The target was the thiosulfate sulfurtransferase GlpE: MSSYKQISVEETKEMISSDIYLLDIRDKSSYSSSHISGAIHVSNESIDEFVANADKDKKTIIYCYKGISSRDAAQYFFDIGFKDVFSMQGGYEMWVDSDV

The starting nanobody, numbered sequentially along its chain, was: EVQLLESGGGEVQPGGSLRLSCAASGFAVSDYTLSWYRQAPGKQREWVSVILTNGVTNYAESVKGRFTISRDNAKNTLYLQMSSLRAEDTAVYYCAKWVRGETLFTYKYWGQGTLVTVKP

The predicted pose of the binder on its target:
């Protein structure tokens, strides 16, 4: 596989019960205010520690607010050895619009 | 002005060793995630190795156990020590810096490359 993949909010809902990493890369204030249940906040300050301890074979879904910047983050995770990386389309904004 | 200058490439026999250097200017090598990539003729550029700001390293499966990434903060230089070289390792090798913006990682900045040729 030569790159990360895109995943929809609906597909993410189907995967979230599995043993995956779900990564929220929005700012800390946004994450603290509300986030997808089970999401881990990852920032420029915490990413190196997360990566050091991560199982790189584990499916990894990354989301931001609108689904744009998570593409760059997903490419980074793929490029450093994560095997199965997804960027969630529409980000947290679409997640909220699609869920209660 | 960020600059990355690779050197140390050359011809080597199979099973041999070579150390590549990437001299950095405009930033401190300790402050950024740095990577080695390579591009063989007619192929896409592929990731080889990474060193994170906290010193953690990772490697492509094809080079694990043979290649070692390191850095020297005093010389502001990234290294790739290559051993047990094979014909398939023949490529132009590039170092790259990940630029961190307000969002997590936005693009890579590349060097010019150094050629490694493993001869029969």
């Amino acid at each position: 596989m030569s790159s990360y993949k895109q995943i929809s909010v609906e597909e993410t809902k189907e995967m979230i019960s599995s043993d995956i990493y779900l990564l929220d890369i929005r700012d800390k204030s946004s994450y603290s205010s509300s986030h997808i249940s089970g999401a881990i906040h990852v920032s420029n300050e915490s990413i190196d520690e997360f990566v050091a301890n991560a199982d790189k074979d584990k499916k990894t879904i990354i989301y931001c607010y609108k689904g744009i910047s998570s593409r760059d983050a997903a490419q980074y995770f793929f490029d450093i050895g994560f095997k199965d990386v997804f960027s969630m389309q529409g980000g947290y904004e679409m997640w909220v619009d699609s869920d209660v | 002005e960020v600059q990355l200058l690779e050197s140390g490439g050359g011809e080597v026999q199979p099973g041999g060793s070579l150390r590549l250097s990437c001299a950095a200017s405009g930033f401190a090598v300790s402050d950024y995630t740095l990577s080695w990539y390579r591009q063989a003729p007619g192929k896409q550029r592929e990731w080889v190795s990474v060193i994170l700001t906290n010193g953690v390293t990772n490697y492509a499966e094809s080079v694990k156990g043979r290649f070692t990434i390191s850095r020297d903060n005093a010389k502001n230089t990234l290294y790739l020590q290559m051993s047990s070289l094979r014909a398939e390792d023949t490529a132009v090798y590039y170092c790259a810096k990940w630029v961190r913006g307000e969002t997590l990682f936005t693009y890579k900045y590349w060097g010019q490359g150094t050629l490694v040729t493993v001869k029969p």

All structures, and all gains and losses in binding, were computed estimates rather than measurements.

With G55D and T103S made in the binder, recognition of GlpE was predicted to deteriorate. Gly55 in CDR2 had no stable partner, while Thr103 in CDR3 had rested against target Ser69. The mutant could not be placed reliably, leaving the cause unclear, and the starting design remained the baseline.

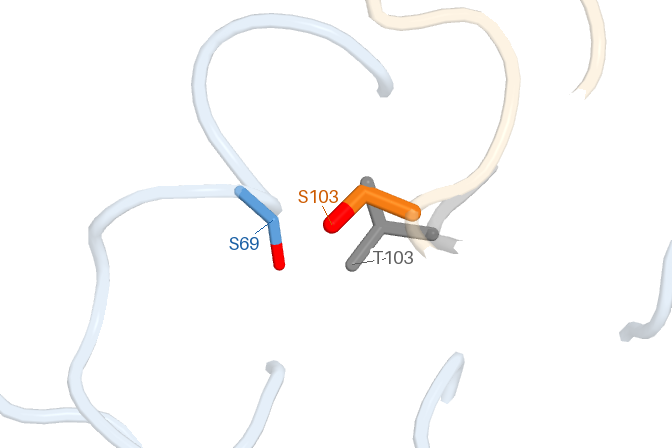
T103S beside target Ser69, with the old side chain gray, the new one orange and the target blue. Each close-up shows one of several predicted models, with close polar atoms joined by dashes; the text counts only contacts that most of the models share.

According to the prediction, the T53R/N58F mutant bound better than the baseline. In CDR2, Arg53 replaced a hydrogen bond to target Asp48 with a salt bridge and hydrogen-bonded to target Asn44, taking over both roles from binder Arg100. Phe58 gave up a hydrogen bond to the target's Ile80 backbone but covered its Val51, Ala52 and Lys56, plausibly burying more nonpolar surface. Both changes were kept.

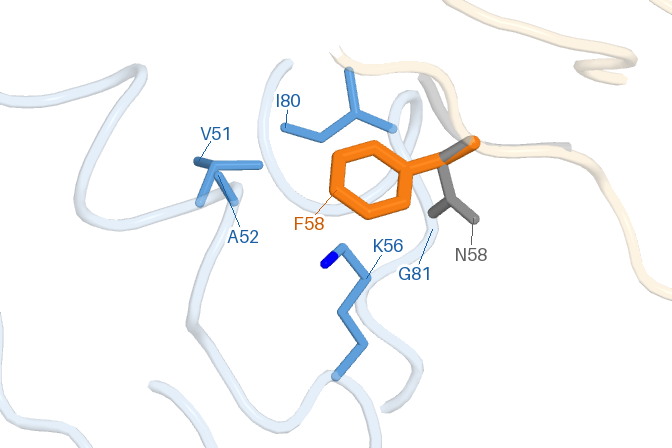
N58F with target Val51, Ala52, Lys56 and Ile80.

For R53S/F58N/T103S/F105I, predicted affinity was lower than the baseline's. Ser53 held only a hydrogen bond to target Asp48, and Asn58 lost target Val51 and Ala52. In CDR3, Ser103 and Ile105 merely grazed the surface. Binder Arg100 recovered its salt bridge, apparently without making up the difference.

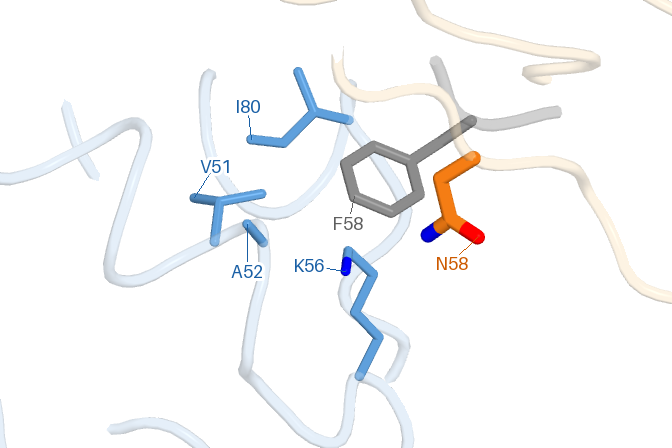
F58N with target Val51, Ala52 and Lys56.

R100Y, T103A, T106I and Y107T were made in CDR3; computed affinity increased. Tyr100 lay against target Asn44, Ile47 and Tyr76 and hydrogen-bonded to the last, where arginine had made little contact. Ile106 reached target Ala73 as well as Tyr76. Ala103 touched only lightly and Thr107 had no lasting partner, so fuller packing around target Tyr76 seemed the likeliest explanation. All four entered the baseline.

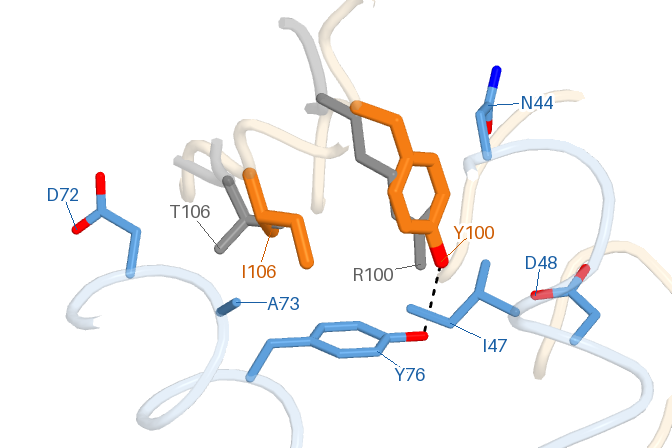
R100Y and T106I with target Asn44, Ile47, Ala73 and Tyr76.

With T33S, F58N, Y100R and I106T, recognition was expected to deteriorate sharply. No dependable complex emerged. Binder Thr33, Tyr100 and Ile106 had all met target Tyr76, and Phe58 had covered the patch around target Val51, so two areas may have weakened at once.

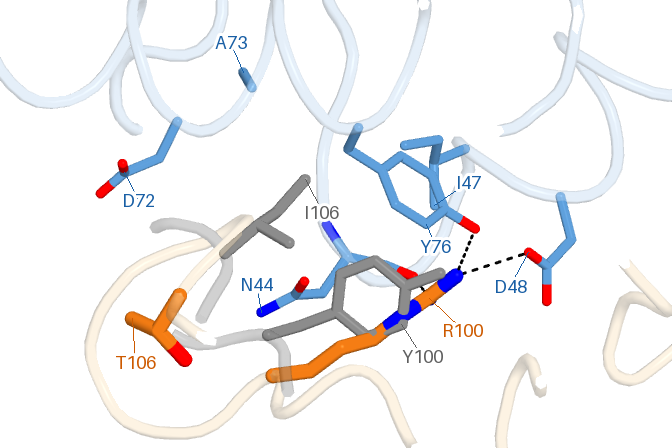
Y100R and I106T with target Asn44, Ile47, Ala73 and Tyr76.

The prediction had S35K/L52H/L104Y/I106R binding far worse than the baseline. Its placement was uncertain. Three aliphatic binder side chains that had met target Val51, Ile47 and Ala73, among others, became more polar or charged, and lysine replaced the uninvolved Ser35 in CDR1. Those nonpolar surfaces probably suited the replacements poorly.

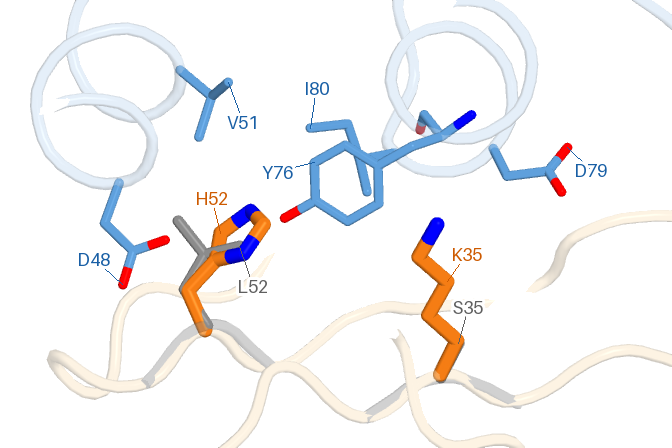
L52H and S35K laid onto the earlier design's pose, with target Asp48, Val51, Tyr76 and Asp79.

For G55D/W98F/Y100R/F105Q, modelled affinity was much lower. Arg100 gained a salt bridge to target Asp48 and still hydrogen-bonded to target Tyr76, but no longer packed against that ring. Phe98 lost target Asp79, Gln105 only brushed target Ser69, and Asp55 found no partner. The added charge pair apparently could not replace the lost packing.

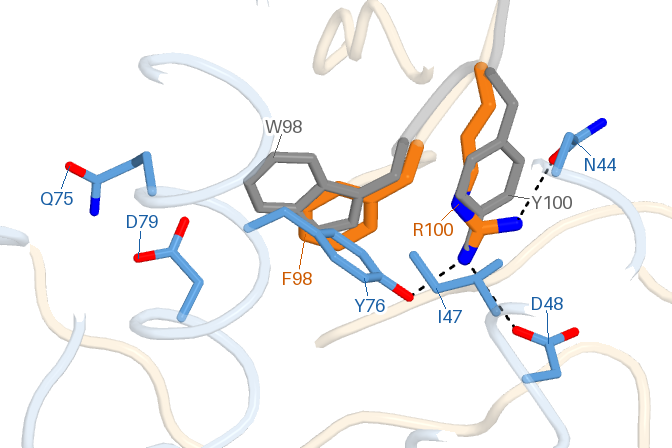
Y100R and W98F with target Asn44, Asp48, Tyr76 and Asp79.

T33I and W98P were introduced in CDR1 and CDR3; predicted affinity decreased steeply. Ile33 stayed against target Tyr76 but lacked threonine's hydrogen bond, and Pro98 lost the tryptophan's contacts. Binder Tyr100 also let go of target Ile47 and Tyr76, suggesting that proline had distorted the loop.

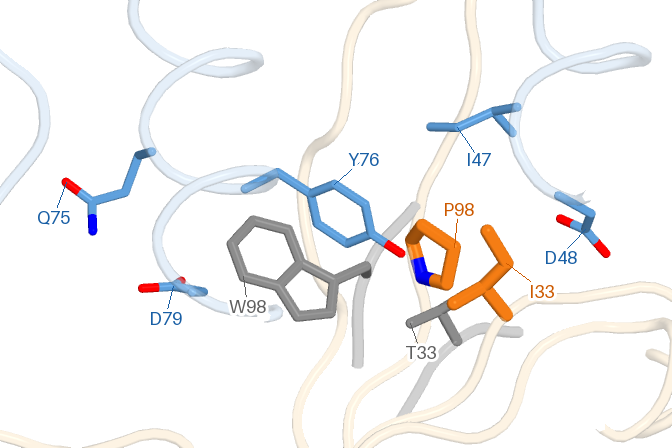
T33I and W98P with target Asp48, Tyr76 and Asp79.

Once R53P, Y100R, A103V and K108L were made, recognition was predicted to deteriorate greatly. Pro53 lost the polar bonds to target Asn44 and Asp48, and Leu108 lost the salt bridge to target Asp79. Arg100 paired with target Asp48 but gave up the tyrosine's packing on target Ile47 and Tyr76, while Val103 made only glancing contacts. Any of these losses could have contributed.

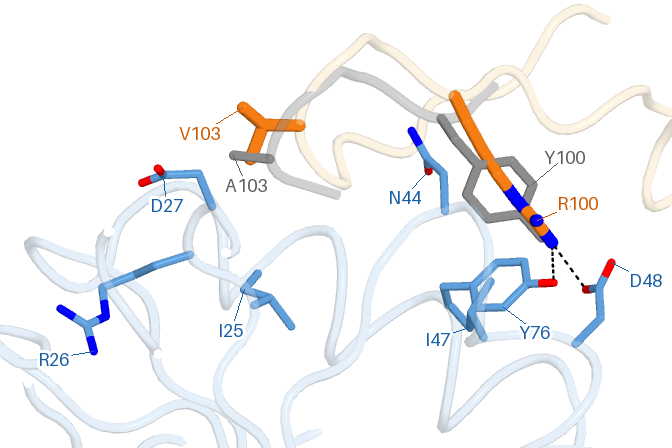
Y100R and A103V with target Ile25, Asn44, Asp48 and Tyr76.

According to the prediction, A28T/V29L/W98F/F105K bound better, and it became the baseline. The contacts did not explain why. Neither CDR1 position engaged the target, Phe98 kept target Tyr76 but lost Asp79, and Lys105 left target Ser69. Binder Ala103 settled against target Arg26, but binder Thr33 and Leu104 each shed some packing.

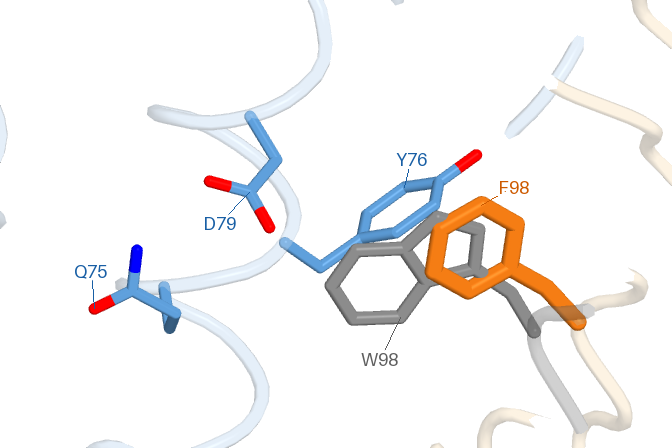
W98F with target Gln75, Tyr76 and Asp79.

For L52D/R53K/F58D/L104F, computed affinity was far lower, with no trustworthy binding geometry. Aspartates replaced two hydrophobic CDR2 residues that had covered target Val51, one of them also against the acidic target Asp48. Burial of charge and repulsion were plausible costs, though inseparable from the effects of Lys53 and Phe104.

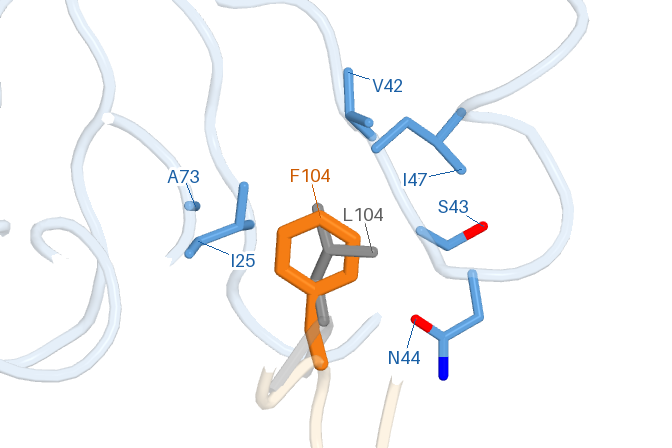
L104F with target Ile25, Ser43 and Ile47.

L52W and A103N were placed on the binder; modelled affinity decreased markedly. Both gained contacts: Trp52 extended to target Ala52 and Ile80, and Asn103 hydrogen-bonded to target Tyr65 and the Asp27 backbone. However, binder Tyr37 lost target Asp79 and binder Val50 lost target Ile80, as though the large indole had pushed the neighbouring surfaces apart.

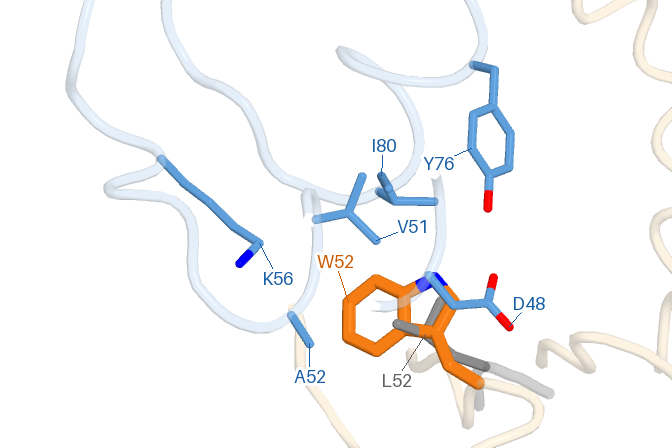
L52W with target Asp48, Val51, Ala52 and Ile80.

With L29V, R53L, V56L and F58N, recognition was expected to deteriorate. Leu53 still lay against target Asp48 but could not form arginine's salt bridge or hydrogen bonds. Leu56 lost target Ala52, and Asn58 left the patch around target Val51. Since Val29 stayed clear of the target, a weaker CDR2 grip was the likely cause.

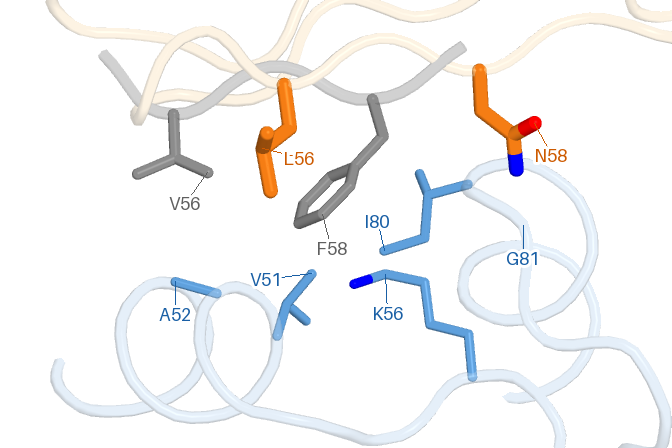
F58N and V56L with target Val51, Ala52 and Lys56.

The L52Y/L104F mutant was predicted to bind far worse than the baseline and could not be positioned with confidence. Leu52 had fitted against target Asp48 and Val51, and Leu104 against target Ile25, Ser43 and Ile47. One or both sites probably lacked room for an aromatic ring.

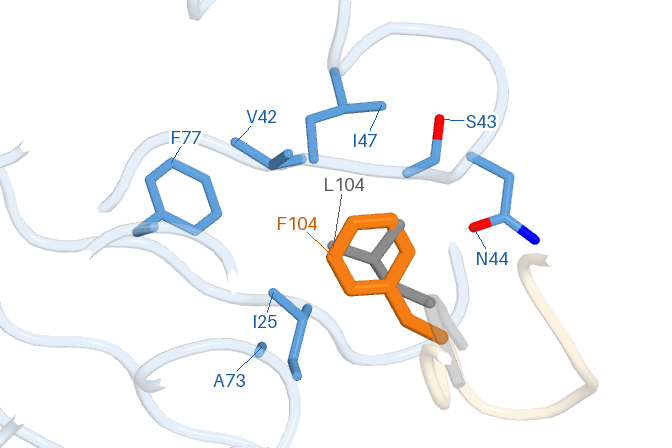
L104F with target Ile25, Val42, Ile47 and Phe77.

For F58W/I106L, predicted affinity was lower. Trp58 traded target Ala52 for packing and a backbone hydrogen bond at target Ile80, while Leu106 kept target Tyr76 but lost Ala73. The hydrogen bond from binder Tyr37 also moved to the backbone of target Asp79. Both changes preserved hydrophobic character, which suggested that shape mattered too.

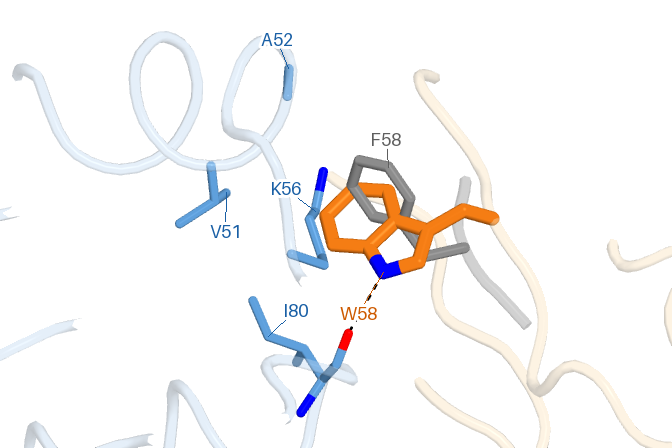
F58W with target Val51, Ala52, Lys56 and Ile80.

F98Y and L104T were made in CDR3; computed affinity decreased greatly. Tyr98 met target Tyr76 as phenylalanine had, whereas Thr104 retained target Ile25 but lost Ser43 and Ile47. The shorter, more polar threonine seemed the likelier cause, leaving the leucine's site underfilled.

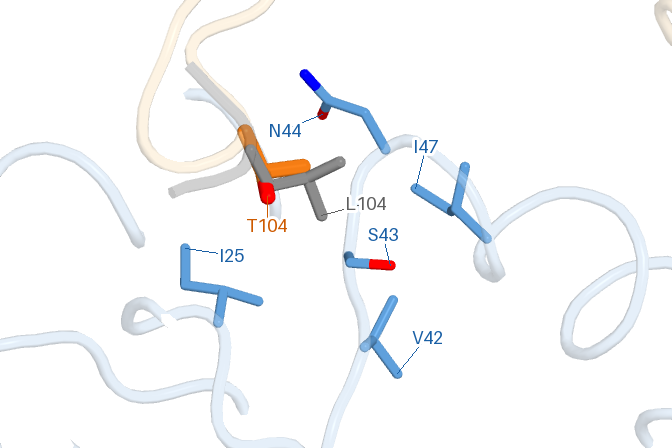
L104T with target Ile25, Ser43 and Ile47.

With T33S, N54R, Y100V and A103V, recognition was predicted to deteriorate severely. Ser33 hydrogen-bonded to target Tyr76 and Arg54 formed a salt bridge with target Glu49. Yet Val100 lost target Ile47 and the hydrogen bond to Tyr76, and Val103 lost target Tyr65. New polar contacts again appeared unable to offset removal of the binder's tyrosine.

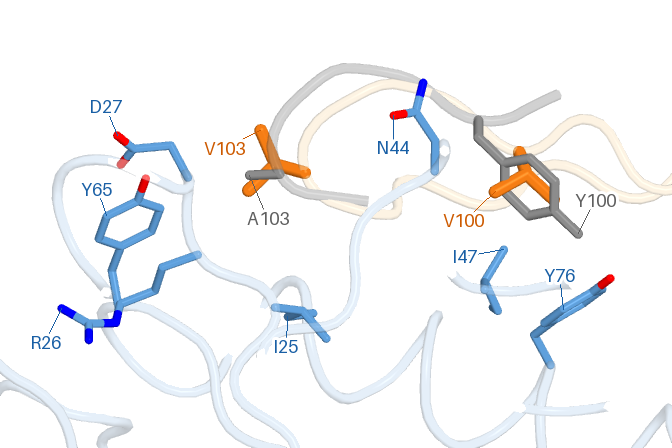
Y100V and A103V with target Arg26, Ile47, Tyr65 and Tyr76.

According to the prediction, F98W/I106M bound better than the baseline, and both changes were kept. Their partners stayed the same: target Tyr76 for Trp98, and target Ala73 and Tyr76 for Met106. Binder Thr33 regained packing against target Tyr76, as did binder Leu104 against target Val42, so the larger ring and flexible methionine may together have allowed a closer fit.

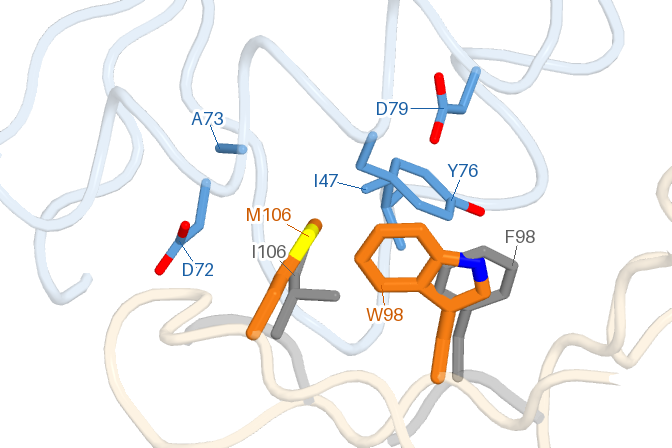
I106M and F98W with target Ala73, Tyr76 and Asp79.

This mutant was the best overall, with a confidently modelled interface and far better predicted binding than the start. It carried A28T, V29L, T53R, N58F, R100Y, T103A, F105K, T106M and Y107T: EVQLLESGGGEVQPGGSLRLSCAASGFTLSDYTLSWYRQAPGKQREWVSVILRNGVTFYAESVKGRFTISRDNAKNTLYLQMSSLRAEDTAVYYCAKWVYGEALKMTKYWGQGTLVTVKP

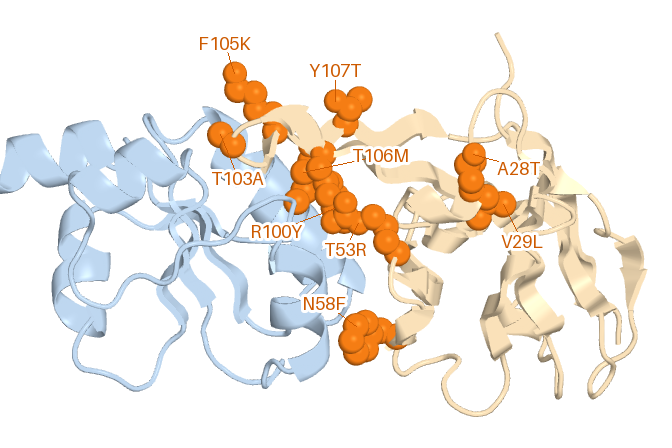
The final complex, with the target pale blue, the binder pale orange and side chains differing from the start as orange spheres.

The predictions favored a binder that surrounded target Tyr76 with Thr33, an aromatic residue at 98, Tyr100 and methionine or isoleucine at 106. They favored Arg53 for bonding to target Asn44 and Asp48, Phe58 against target Lys56, Leu52 on target Val51, and Leu104 against target Ile25 and Ile47. Target Asp79 was held by binder Lys108 and the framework residues Tyr37 and Trp47, the latter pair never varied. Because changes always came in groups, each preference remained an inference.

The predictions disfavored mutants with aromatic or polar replacements for binder Leu52 and Leu104, proline at 53 or 98, or the loss of Arg53, Phe58 or Tyr100. Extra hydrogen bonds and salt bridges did not by themselves signal better predicted binding; the favored designs combined them with close nonpolar packing on GlpE.